# Nanobody replacements against Ignicoccus riboflavin kinase

Target, riboflavin kinase from Ignicoccus: MLAALYYVLKGDPYKALKEDLESLKKAKLLTEDLRITEKGMELIQQLISKPISLKGKVVSGDGEGRYYLSLEGYRRQVREKLGFDPFPGTLNVLLDPTSTEKKSTLMFKRPIILKGFTENGKRYGEVLAFPARVSGVEAALVIPLKTHHPPEIIELISPVELRKALKLKDGDEVEVLVY

Starting nanobody, numbered sequentially rather than by an antibody scheme: EVQLQASGGGLVQAGGSLRLSCAASGRTYNIYSSAWFRQAPGKEREFVTAIMWKNGSTSYTDSVKGRFTISRDNAKNTVYLEMNSLKPEDTAVYYCATGKKLFQPGKVSESIFDYWGQGTQVTVSS

Modelled complex:
Amino acid sequence: MLAALYYVLKGDPYKALKEDLESLKKAKLLTEDLRITEKGMELIQQLISKPISLKGKVVSGDGEGRYYLSLEGYRRQVREKLGFDPFPGTLNVLLDPTSTEKKSTLMFKRPIILKGFTENGKRYGEVLAFPARVSGVEAALVIPLKTHHPPEIIELISPVELRKALKLKDGDEVEVLVY
Amino acid sequence: EVQLQASGGGLVQAGGSLRLSCAASGRTYNIYSSAWFRQAPGKEREFVTAIMWKNGSTSYTDSVKGRFTISRDNAKNTVYLEMNSLKPEDTAVYYCATGKKLFQPGKVSESIFDYWGQGTQVTVSS
């Protein structure tokens, strides 16, 4: 249902499921001619105004985060756009089912865009970033545009090594606030 | 803490064109709406045009429709105003503004906007 609201916001209402559009009309979030109502805009405003609280367990990644964060093209943009120099590595979190569903509301937030670039003869892709905190520690949630991760996996970068700063091991629970 | 830098103003003859830019820096991830307002001498500041960052939806005051175009570049955090077919009554200081709130098309007020640039002068001669 939220995905359908997002498609209408983008101007692509026909990408949404017809039954979801009908549900939005019944909830008075859309007009009959598929415009977002004042109530619908207030809902979107609430979704973008609050940080999103995601809960999950620390898991191991494939180690590729260290490589990508060694690249000056990403590191420079993180310094400029997020305000910190990233530790070369990511914290991977397996979200609980409720948090996986809540993560979908990020579609309404405005991402920080890390542009693709060429470095050492190789092309690297665009990454979406959202400022975050992991148990109070400064971080960012990063989503490569061409990610193959399941929707329940999130990746976090930080100026510090989050596992050491928070004494985290695989299986430990964490809370991530995404802004 | 968002800083706005407006540029591109100047003197132009009636019928001419100008392009204004408004670059945002600082904590720009909270910006969801941007707008241009203008203030002519002796008049109150008035709405010109607005854009929503996420979807590109725009709103225009009637007197500029078809002549002015607002656009944005998400990667540069910059908003543009293309002004064509300029008239002497377009003479004003043009202010860019940004804010955290969304707007409804056709109803845009100054209260939506949290950050304002210092303005750039546009003068249209006869």
């Amino acid at each position: 249902m939220l995905a359908a609201l997002y498609y209408v916001l983008k101007g692509d209402p026909y990408k949404a499921l017809k039954e979801d559009l009908e549900s939005l009309k019944k909830a008075k979030l859309l007009t009959e001619d598929l415009r977002i109502t004042e109530k619908g805009m207030e809902l979107i405003q609430q979704l973008i105004s609050k940080p999103i609280s995601l809960k999950g367990k620390v898991v191991s990644g494939d180690g590729e985060g260290r490589y990508y964060l060694s690249l000056e093209g990403y590191r420079r943009q993180v310094r400029e756009k997020l305000g910190f120099d990233p530790f070369p590595g990511t914290l991977n979190v397996l979200l609980d089912p409720t948090s996986t569903e809540k993560k979908s509301t990020l579609m309404f937030k405005r991402p920080i865009i890390l542009k693709g670039f060429t470095e050492n003869g190789k092309r690297y892709g665009e990454v979406l970033a959202f400022p975050a905190r992991v148990s109070g520690v400064e971080a960012a949630l990063v989503i490569p545009l061409k990610t193959h991760h399941p929707p329940e996996i999130i990746e976090l970068i930080s100026p510090v090594e989050l596992r050491k700063a928070l004494k985290l091991k695989d299986g430990d629970e964490v809370e991530v606030l995404v802004y | 803490e968002v800083q706005l830098q407006a540029s591109g103003g100047g003197l132009v003859q009636a019928g001419g064109s100008l392009r204004l830019s408004c670059a945002a820096s600082g904590r720009t991830y909270n910006i969801y709406s941007s707008a241009w307002f203008r203030q002519a001498p002796g008049k109150e500041r008035e709405f010109v045009t607005a854009i929503m960052w996420k979807n590109g939806s725009t709103s225009y005051t009637d007197s500029v429709k078809g002549r002015f175009t607002i656009s944005r570049d998400n990667a540069k955090n910059t908003v543009y105003l293309e002004m064509n077919s300029l008239k002497p009554e377009d003479t004003a200081v043009y202010y860019c503004a940004t804010g955290k709130k969304l707007f409804q098309p056709g109803k845009v007020s100054e209260s939506i906007f949290d950050y304002w640039g210092q303005g750039t002068q546009v003068t249209v001669s006869s």

All structures and binding outcomes here are computed predictions, not measurements.

## 1. Y32I

Y32I, in CDR1, is predicted to bind far worse than the starting design. The tyrosine lies against target I48, K109 and R110 and hydrogen-bonds to the R110 backbone. Isoleucine has neither ring nor hydroxyl, which may explain why the mutant cannot be placed reliably on the target.

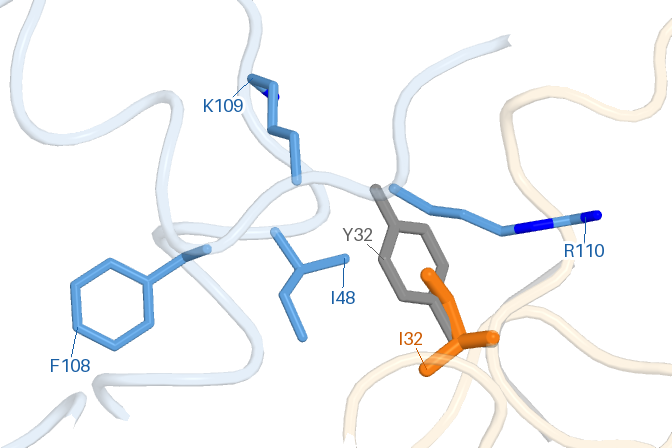
Y32I near target I48, F108, K109 and R110, with the old side chain gray, the new one orange and target residues blue. Throughout, dashed lines are the polar contacts of just the one model drawn; only those that persist from model to model count as bonds in the text.

## 2. Q104Y

With Q104Y, in CDR3, predicted affinity decreases sharply. The glutamine rests against target M41, whereas tyrosine yields no dependable complex. Its rigid ring may be too bulky beside this helix.

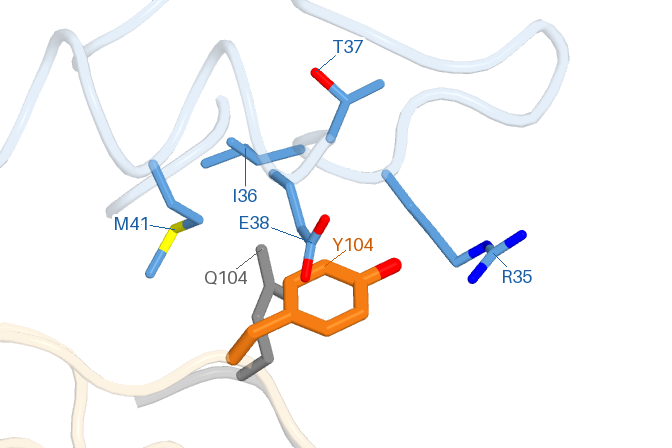
Q104Y with target R35, I36, T37, E38 and M41.

## 3. T28S/Y32W/F103Y

T28S/Y32W/F103Y scores far below the starting design. Originally, binder T28 hydrogen-bonds through its backbone to target R110, and binder F103 only grazes target M41. The mutant's binding mode is uncertain. Enlarging the closely engaged binder Y32 is a plausible cause, but the replacements cannot be separated.

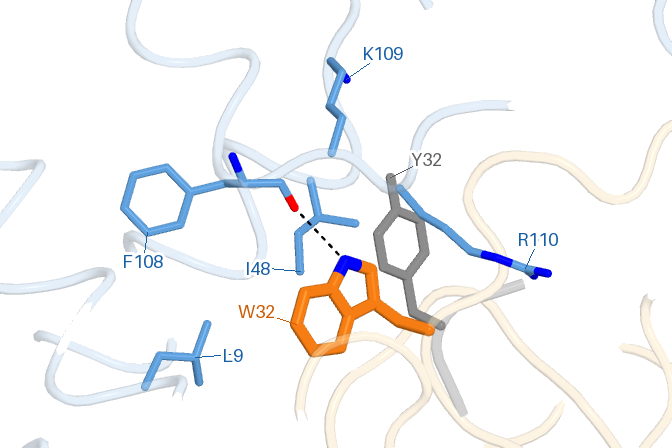
Y32W with target L9, I48, F108, K109 and R110.

## 4. Y29G/Y32W/K54E

Y29G/Y32W/K54E is predicted to be severely damaging. It removes the binder Y29 ring from target I112 and P131, enlarges binder Y32, and reverses the charge of binder K54, a hydrogen-bond donor to the backbone of target M107 and K109. No convincing complex emerges, and any of these could be responsible.

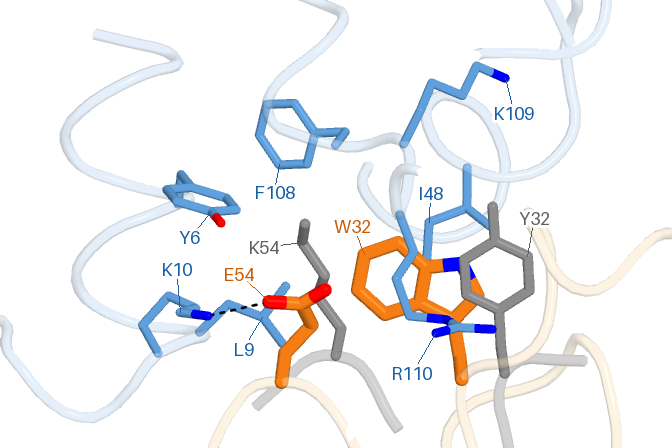
Y32W and K54E with target Y6, L9, K10, I48, F108, K109 and R110.

## 5. K54Y

K54Y, in CDR2, is predicted to bind better and becomes the current lead. Lysine touched target Y6 and F108; tyrosine meets target L9, I48 and F108 and hydrogen-bonds to the F108 backbone instead of M107 and K109. The ring probably covers this hydrophobic patch better while still offering a donor.

Elsewhere, binder W53 gains contact with target P111, and binder Q104 bonds to the target I36 backbone. Binder M52, N55 and A75 lose packing against target M41, L9 and K115, respectively.

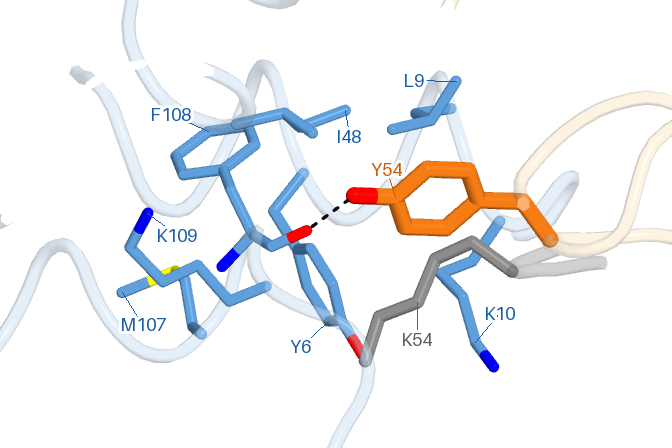
K54Y with target Y6, L9, K10, I48, M107, F108 and K109.

## 6. T28D

Predicted affinity is lower for T28D, in CDR1, than for the current lead. The backbone hydrogen bond to target R110 disappears, and aspartate finds no lasting partner. Binder W53 loses target P111, while binder Y54 trades target I48 for Y6 and a bond to the M107 backbone, suggesting a wider shift in fit.

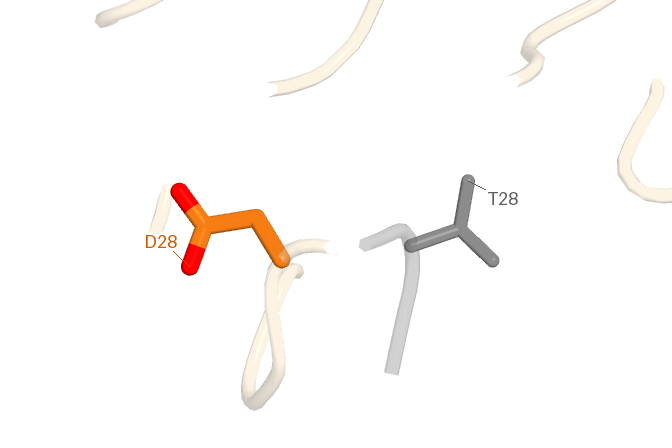
T28D, with the old binder laid onto the new pose and no target residue close enough to draw.

## 7. Y29R/N55R/L102F

Y29R/N55R/L102F scores far below the current lead. In the lead, binder N55 bonds to the target L9 backbone and touches target K10, while binder L102 nestles against target M41, I44 and I48. The mutant has no trustworthy placement. Charge repulsion near target K10, crowding of the helix by phenylalanine, or loss of binder Y29 could each contribute.

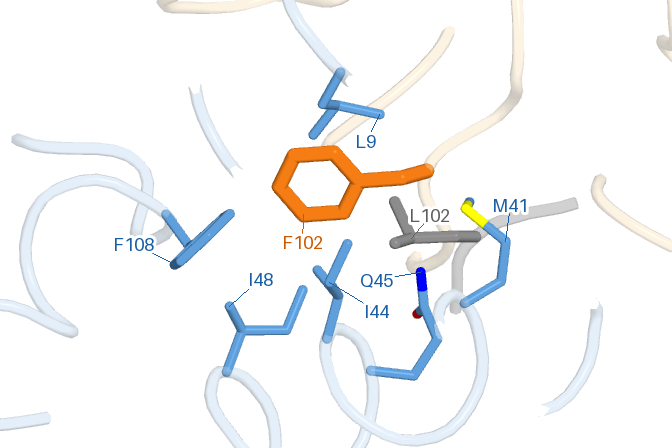
L102F with target L9, M41, I44, Q45, I48 and F108.

## 8. Y29R

Y29R alone is predicted to bind far worse. A flexible, charged side chain replaces the ring covering target I112 and P131, and the complex becomes uncertain. Arginine probably suits this nonpolar surface poorly. This replacement could account for the previous result, leaving N55R and L102F unjudged.

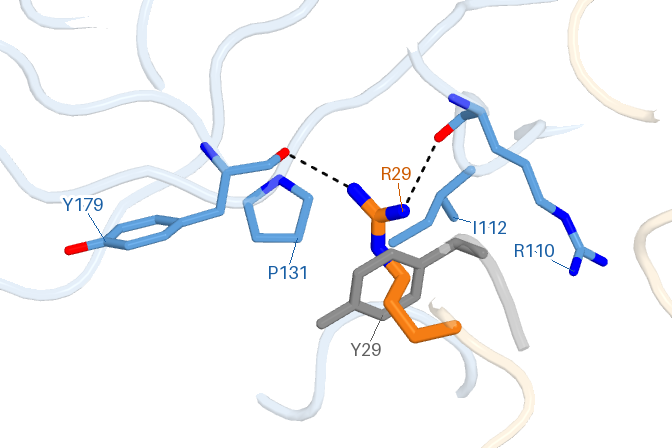
Y29R with target R110, I112, P131 and Y179.

## 9. F103P

Predicted affinity increases with F103P, which joins K54Y in the current lead. Both side chains merely brush target M41. Binder Q104 gains contact with target E38 but loses its bond to target I36, and binder L102 loses target I44. These contacts do not clearly explain the gain; proline may favorably constrain CDR3.

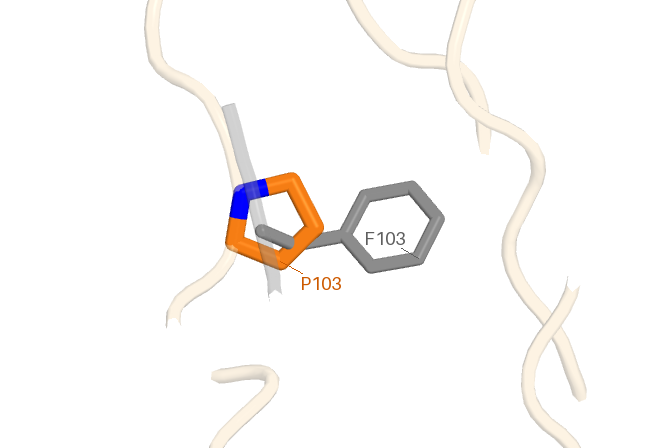
F103P, with no target residue near enough to draw.

## 10. Y32S

Y32S is predicted to be highly damaging. Tyrosine's contacts with target I48, K109 and R110 give way to an unresolved binding mode. Serine keeps a hydroxyl but fares poorly, as isoleucine does, suggesting that the position needs the ring's surface and reach.

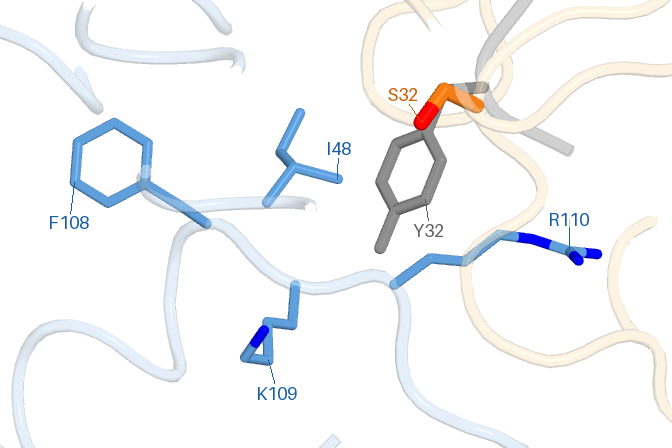
Y32S with target I48, F108, K109 and R110.

## 11. T28D

T28D, now on the K54Y/F103P background, scores below the current lead. The backbone bond to target R110 is again lost. Binder R27 picks up contacts with target K81, L82 and G83, apparently without compensating.

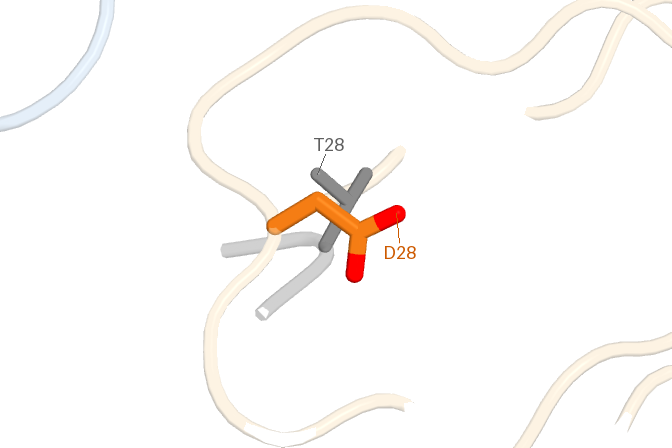
T28D, with no target residue within drawing range.

## 12. Y29F

Predicted affinity is much lower with Y29F. Only a hydroxyl is removed, yet the ring no longer holds target I112 and P131. Binder Y32 also loses target K109, and binder K100 loses a backbone bond to target Q45. The hydroxyl may help seat the ring, although it shows no hydrogen bond to the target in the current lead.

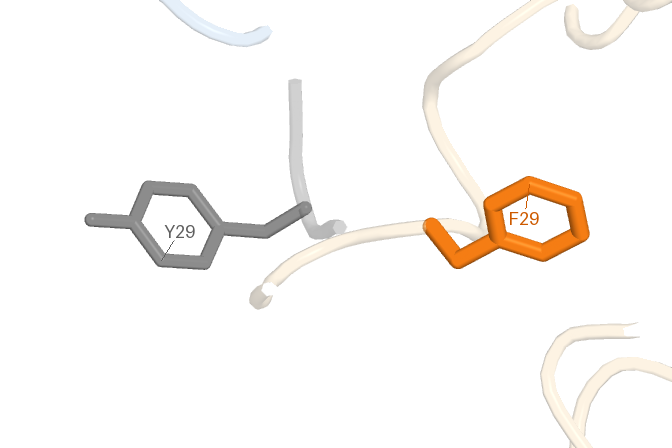
Y29F, with the old binder laid onto the new pose and no target residue close enough to draw.

## 13. Y29E

Y29E is predicted to bind far worse than the current lead. A carboxylate replaces the ring on target I112 and P131, and no reliable arrangement results. With arginine and phenylalanine also unfavorable, this position appears to need both ring and hydroxyl.

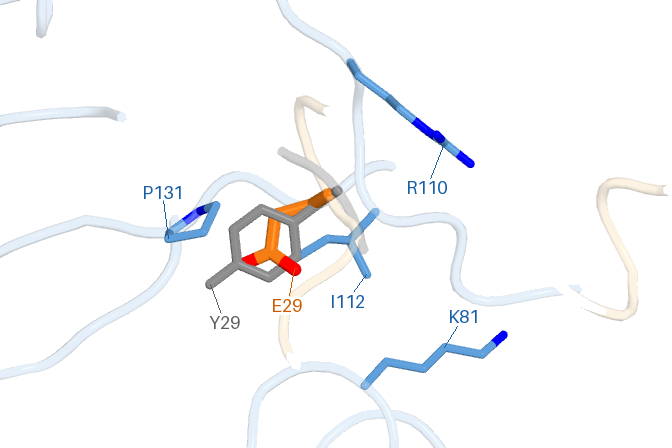
Y29E laid onto the earlier design's pose, with target K81, R110, I112 and P131.

## 14. Y54R

With Y54R, predicted affinity decreases steeply. The lead's tyrosine contacts target L9 and I48, bonds to the target F108 backbone, and uses its own backbone to bond to target K10. Arginine leaves the binder's placement in doubt. It can donate hydrogen bonds but, like lysine, probably matches the hydrophobic patch less well.

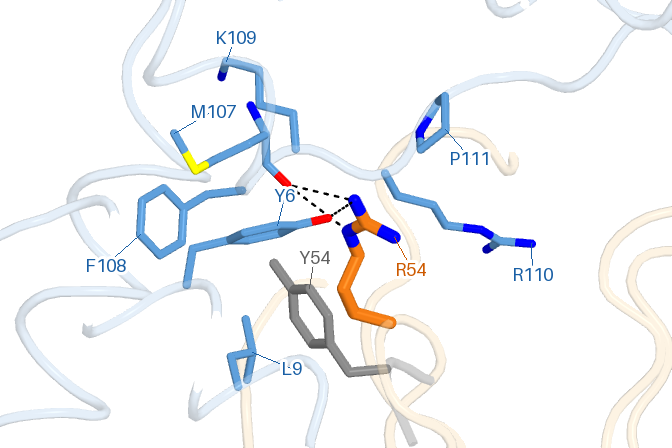
Y54R with target Y6, L9, M107, F108, K109, R110 and P111.

## 15. T28D/P103F/Q104L

T28D/P103F/Q104L is predicted to be advantageous and becomes the current lead. Binder L104 covers target E38 and M41, where glutamine met only E38, and binder L102 gains packing against target I44 and Q45. Binder Y29 now hydrogen-bonds to the target L82 backbone. The restored binder F103 only skims target M41, and binder D28 again lacks the bond to target R110. Binder Y54 loses target K10 and I48, and binder N55 loses its bond to target L9.

Better hydrophobic packing along the helix may outweigh these losses, but no mutant isolates Q104L, so the credit belongs to the combination.

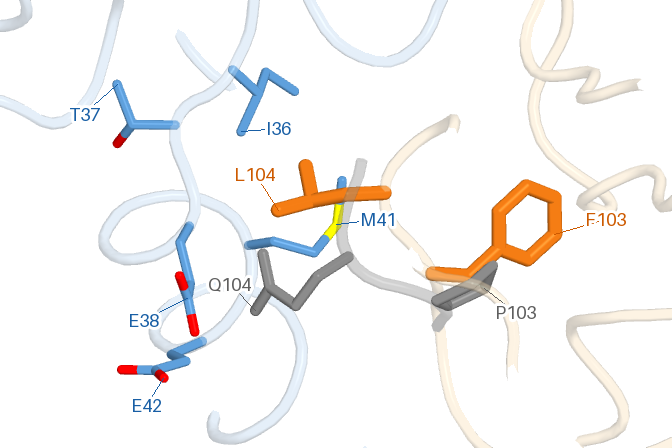
Q104L and P103F with target I36, T37, E38, M41 and E42.

## What this target wants from a binder

The best design overall carries T28D/K54Y/Q104L, has a confidently modelled interface, and is predicted to bind far better than the start.

Final sequence: EVQLQASGGGLVQAGGSLRLSCAASGRDYNIYSSAWFRQAPGKEREFVTAIMWYNGSTSYTDSVKGRFTISRDNAKNTVYLEMNSLKPEDTAVYYCATGKKLFLPGKVSESIFDYWGQGTQVTVSS

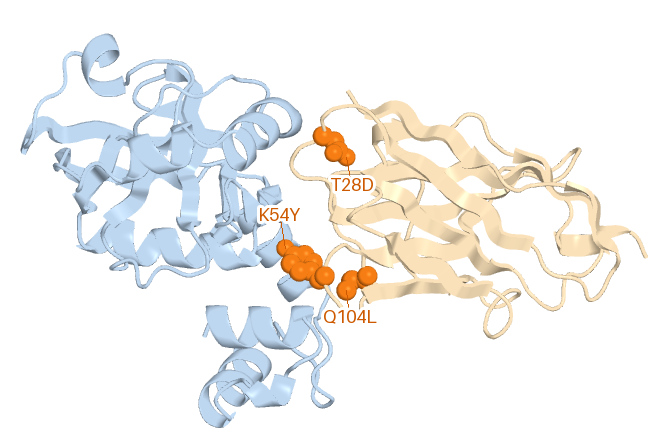
The final complex, target pale blue and binder pale orange, with side chains that differ from the start as orange spheres.

The predictions favor tyrosines at binder positions 29, 32 and 54, each pairing ring packing with a hydrogen bond to the target backbone. Binder Y29 covers target I112 and P131, binder Y32 meets target I48, K109 and R110, and binder Y54 rests on target Y6 and L9. Binder W53 and the backbone of binder I31 also engage target R110.

In CDR3, the favored design sets leucines at 102 and 104 along the target helix from E38 to I48, with binder K107 forming a salt bridge to target E38. Binder position 103 makes little contact, and both proline and phenylalanine appear in improved designs.

The predictions argue against replacing binder Y29, even with phenylalanine, shrinking binder Y32, or placing a charged residue at 54 or tyrosine at 104. T28D is unfavorable alone, so its presence in the best design is no reason to adopt it separately.